Client: The target is L-threonylcarbamoyladenylate synthase from Pseudomonadota.

Target sequence: MGVLKIEEDAKAAFEVLEQGGTCILPMDVGYAFLGGTDDSIMHIFKTKKRANSKYNAVIGNMGHHKAMHKVSSRGAEIVQAITDDYDLPLGVIAPCNLENPLIRAINPDLYHRSTVNDTLAMLTNAGKFHAAITGLIYQAGKLVFGSSANVSTTGTRFKVEDIQDEVKDAADLIIDYGPVKYSHQGMSSTLLNVETLEVVRFGCCYENIAAILHRHFDITLPARPPS

Starting minibinder: GFVDVEKFLEKYLKGNPEEREKLFKEALEKFKKNVEEVKALKEKDPELFKIERKELHSLMTRAMSLIDVEDDEQYKELLEVQLSV

Consultant: All structures and outcomes here are computed rather than measured.

Client: How does the first candidate fare, with the binder changes R53->L and L83->F?

Consultant: It comes out behind the start in the prediction. R53 only grazes target D85 and Y86, whereas L83 rests against target A211 and I212, its backbone hydrogen-bonding to R215. The candidate has no reliable pose, so neither change can be singled out.

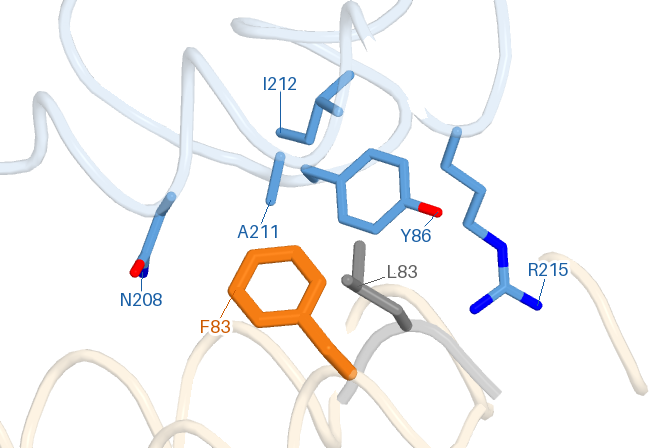
L83->F beside target Y86, A211, I212 and R215, with the old side chain gray, the new one orange and target residues blue. Each close-up shows one of several predicted models, with close polar atoms joined by dashes; the text goes by what most predictions agree on, which may be fewer bonds.

Client: What about Y75->D, in helix 4?

Consultant: It is predicted to be deleterious. Y75 lies against target E207 and hydrogen-bonds to N208. The new contacts are uncertain, but aspartate offers less packing surface, and its negative charge may repel E207. The start remains the incumbent, our best design so far.

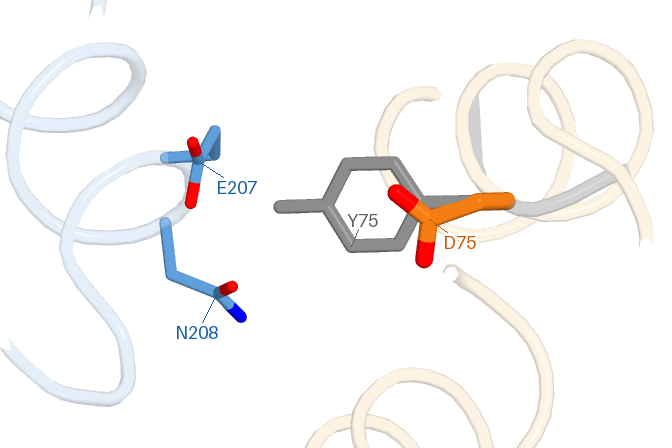
Y75->D overlaid on the earlier pose, near target E207 and N208.

Client: And L66->V together with Y75->F?

Consultant: The modelled interface improves greatly, making this the incumbent. In helix 3, V66 keeps leucine's contact with target H184. F75 still lies against target E207, but tyrosine's hydrogen bonds to N208 are gone, so they appear dispensable. These contacts don't explain the gain, and either change could be responsible.

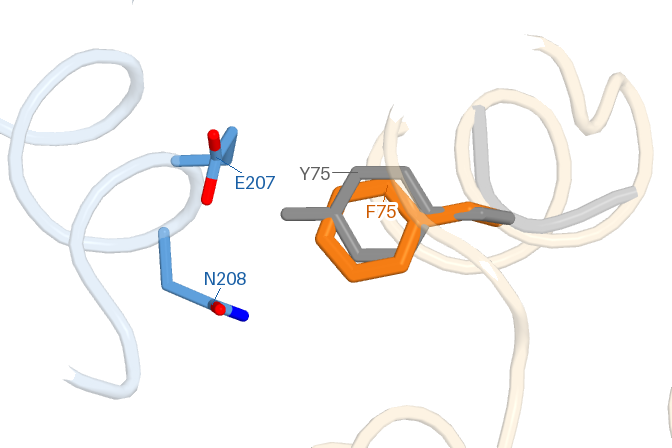
Y75->F with target E207 and N208.

Client: What does K54->T do in helix 3?

Consultant: It falls far behind the incumbent in the prediction. K54 forms a salt bridge with target D84 and leans on D87, while the short, uncharged threonine just brushes D84 and D85. This acidic patch probably favors a long, positive side chain. Binder R62 also ends up near the like charge of target K181.

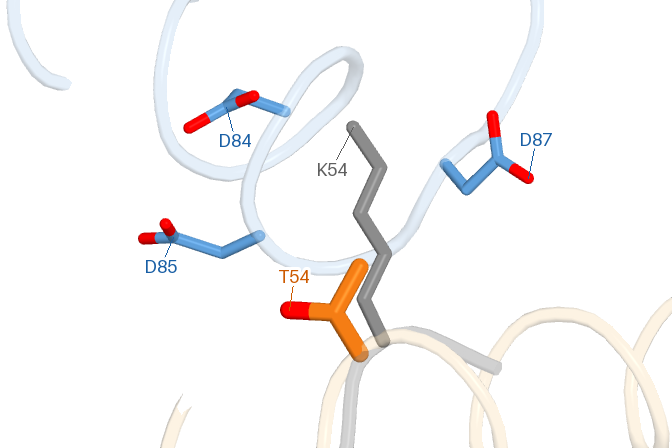
K54->T facing target D84, D85 and D87.

Client: Suppose helix 3 takes M64->D and S65->N.

Consultant: The modelled interface deteriorates sharply. In the incumbent, M64 scarcely reaches target N208, and S65 sits against target Y182. An added charge or a bulkier neighbor for Y182 might fit poorly, but without a dependable pose the cause stays open.

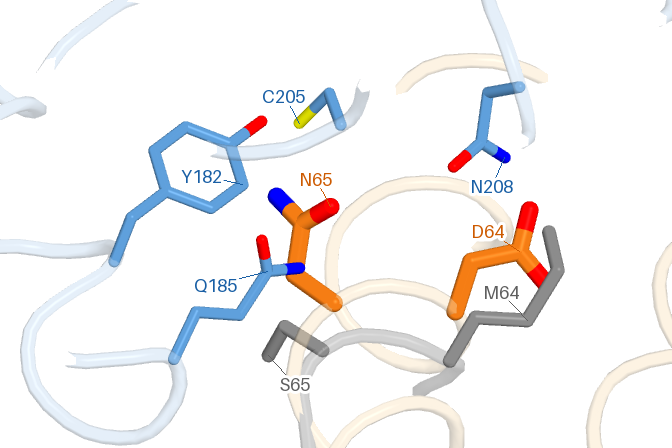
M64->D and S65->N overlaid on the earlier pose, with target Y182, Q185, C205 and N208.

Client: How about K54->H?

Consultant: That is predicted to be strongly deleterious, and the binder cannot be placed with confidence. Histidine is shorter than lysine and mostly uncharged at neutral pH, so, like threonine, it probably cannot replace the salt bridge to target D84.

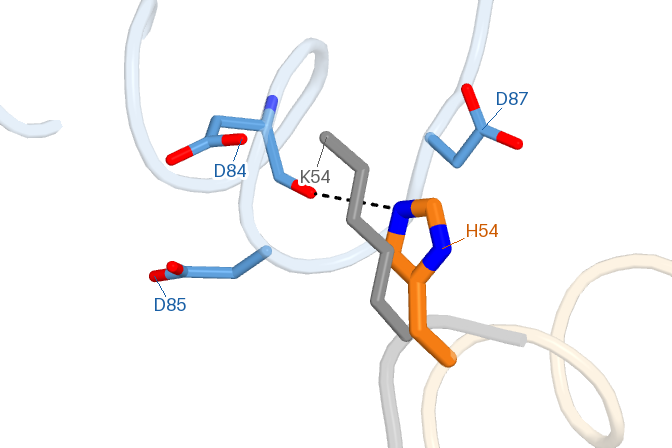
K54->H beside target D84, D85 and D87.

Client: What happens with L13->I and E80->R?

Consultant: In the prediction, this pair comes out far behind. L13, in helix 1, contacts target H184, while E80, in helix 4, skims target R215. Isoleucine branches differently, and arginine could repel R215, but no trustworthy pose supports either explanation.

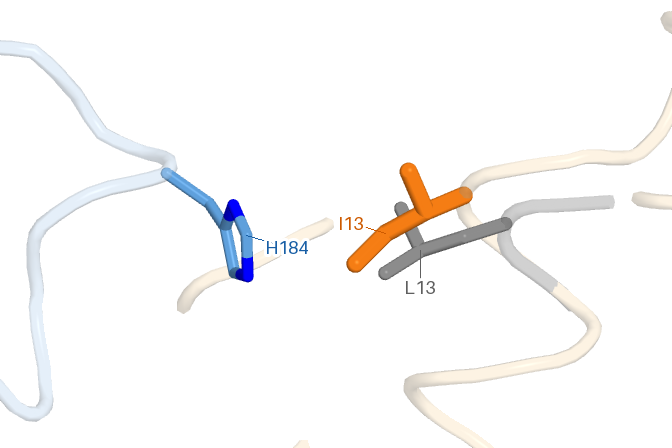
L13->I next to target H184.

Client: And E70->Y, in helix 3?

Consultant: It is predicted to be beneficial and joins the incumbent. Neither glutamate nor tyrosine makes lasting contact with the target here. Elsewhere, binder S58 gains a hydrogen bond to target K181, so the effect may be indirect, though the contacts don't show how.

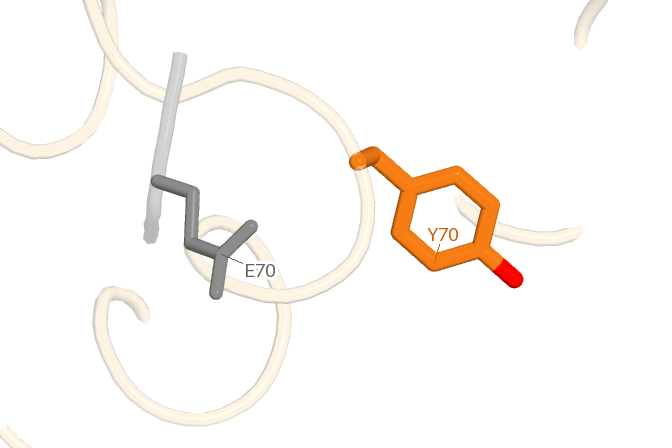
E70->Y with the old binder overlaid on the new pose and no target residue near enough to draw.

Client: What follows from T61->N, in the same helix?

Consultant: The modelled interface improves, and this change is carried forward too. N61 retains threonine's packing against target L88 and Y182 and adds hydrogen bonds to the backbone of Y86 and D87. Its amide plausibly reaches groups that threonine's hydroxyl cannot. Meanwhile, binder S58 gains a backbone hydrogen bond to target K181, although binder H57 loses its bond to target D85 and binder L79 leaves target N208.

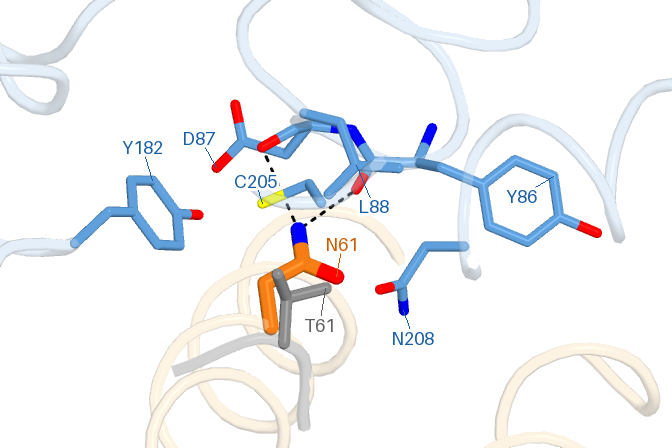
T61->N among target Y86, D87, L88 and Y182.

Client: How does K54->S with N61->D compare?

Consultant: It lands far behind the incumbent in the prediction, with no credible pose. Serine cannot form lysine's salt bridge to target D84. Aspartate lacks asparagine's hydrogen-bond donor and would bring negative charge toward the target backbone at Y86 and D87. Either change could hurt.

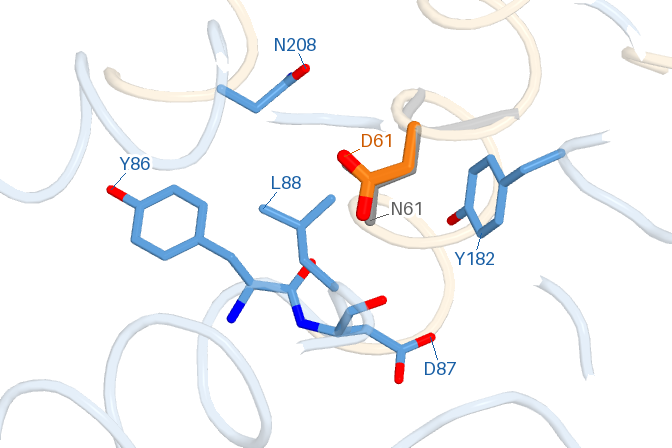
N61->D overlaid on the earlier pose, near target Y86, D87, L88 and Y182.

Client: What about L83->I, in helix 4?

Consultant: It is predicted to be neutral, so the incumbent stays. Leucine nestles among target Y86, A211, I212 and R215, whereas isoleucine keeps only R215. New packing of binder V69 on target H184, and binder L79 on target N208, may compensate.

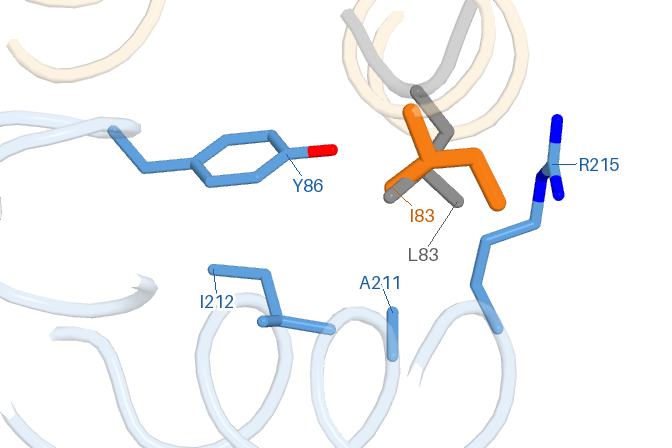
L83->I with target Y86, A211, I212 and R215.

Client: And the candidate with F75->R?

Consultant: It comes out about level in the prediction, and F75 is retained. Arginine trades the ring's contact with target E207 for a hydrogen bond to target N208. Other shifts may cancel out: binder H57, S65 and V69 gain contacts, while binder Q82 loses its bond to N208 and binder L83 leaves target A211.

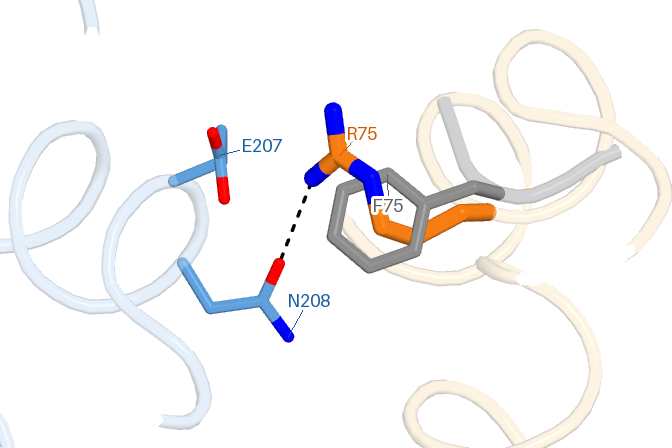
F75->R near target E207 and N208.

Client: What does H57->I do in helix 3?

Consultant: The modelled interface holds roughly steady, so H57 stays. Both side chains rest on target Y86, suggesting that this contact needs no ring. Binder V69 picks up target Q185, while binder S58, D68 and Q82 lose hydrogen bonds to target K181, Q185 and N208, respectively.

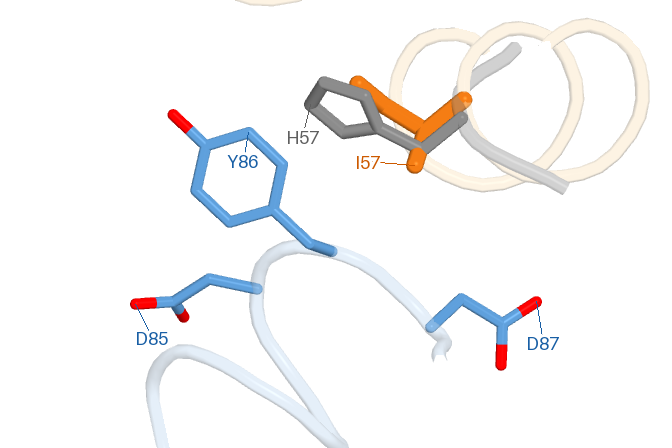
H57->I beside target D85, Y86 and D87.

Client: How about V69->S, further along that helix?

Consultant: The change is predicted to be neutral and is not kept. Valine only brushes target H184 and Q185, and serine only H184, so there is probably little packing to lose.

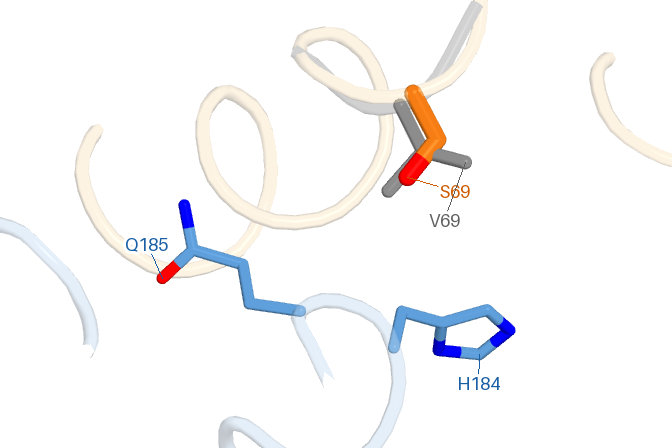
V69->S with target H184 and Q185.

Client: And N61->D combined with F75->L?

Consultant: The modelled interface deteriorates severely, leaving no reliable pose. Aspartate may disrupt N61's bonds to the backbone of target Y86 and D87, while leucine removes the ring lying against target E207. Both candidates containing D61 fare badly, which casts suspicion on it, but neither isolates it.

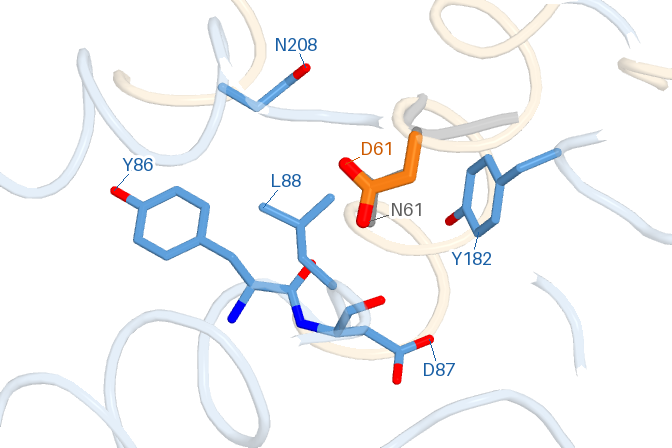
N61->D superposed on the earlier pose, among target Y86, D87, L88 and Y182.

Client: Which design is best overall?

Consultant: The one carrying T61->N, L66->V, E70->Y and Y75->F. It comes out far ahead of the start in the prediction, with a confidently modelled interface.

Its sequence: GFVDVEKFLEKYLKGNPEEREKLFKEALEKFKKNVEEVKALKEKDPELFKIERKELHSLMNRAMSVIDVYDDEQFKELLEVQLSV

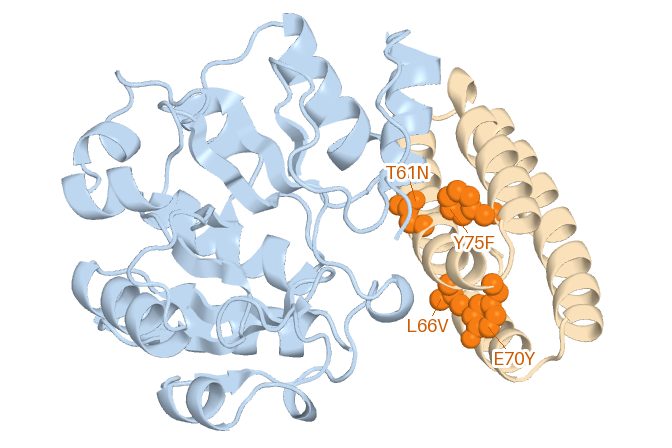
The whole final complex, with the target pale blue, the binder pale orange and side chains that differ from the start as orange spheres.

Client: What does this target want from a binder?

Consultant: The predictions favor an interface carried by binder helices 3 and 4. The clearest preferences are a long, positive side chain at 54, facing target D84, and a neutral amide at 61, bonding to the target backbone at Y86 and D87. Nearby, polar S58 and R62 hydrogen-bond to target K181.

Hydrophobic binder residues supply packing: L13 and V66 against target H184, F75 against target E207, and L79 and L83 around target A211. V66 and F75 are favored as a pair, and Y70 helps without steady contact. Binder positions 57, 69, 75 and 83 show some latitude, individually accepting isoleucine, serine, arginine and isoleucine, respectively.

The predictions argue against shorter, uncharged residues at 54 and aspartate at 75. Aspartate at 61 or 64 also looks risky, though that evidence comes only from paired changes.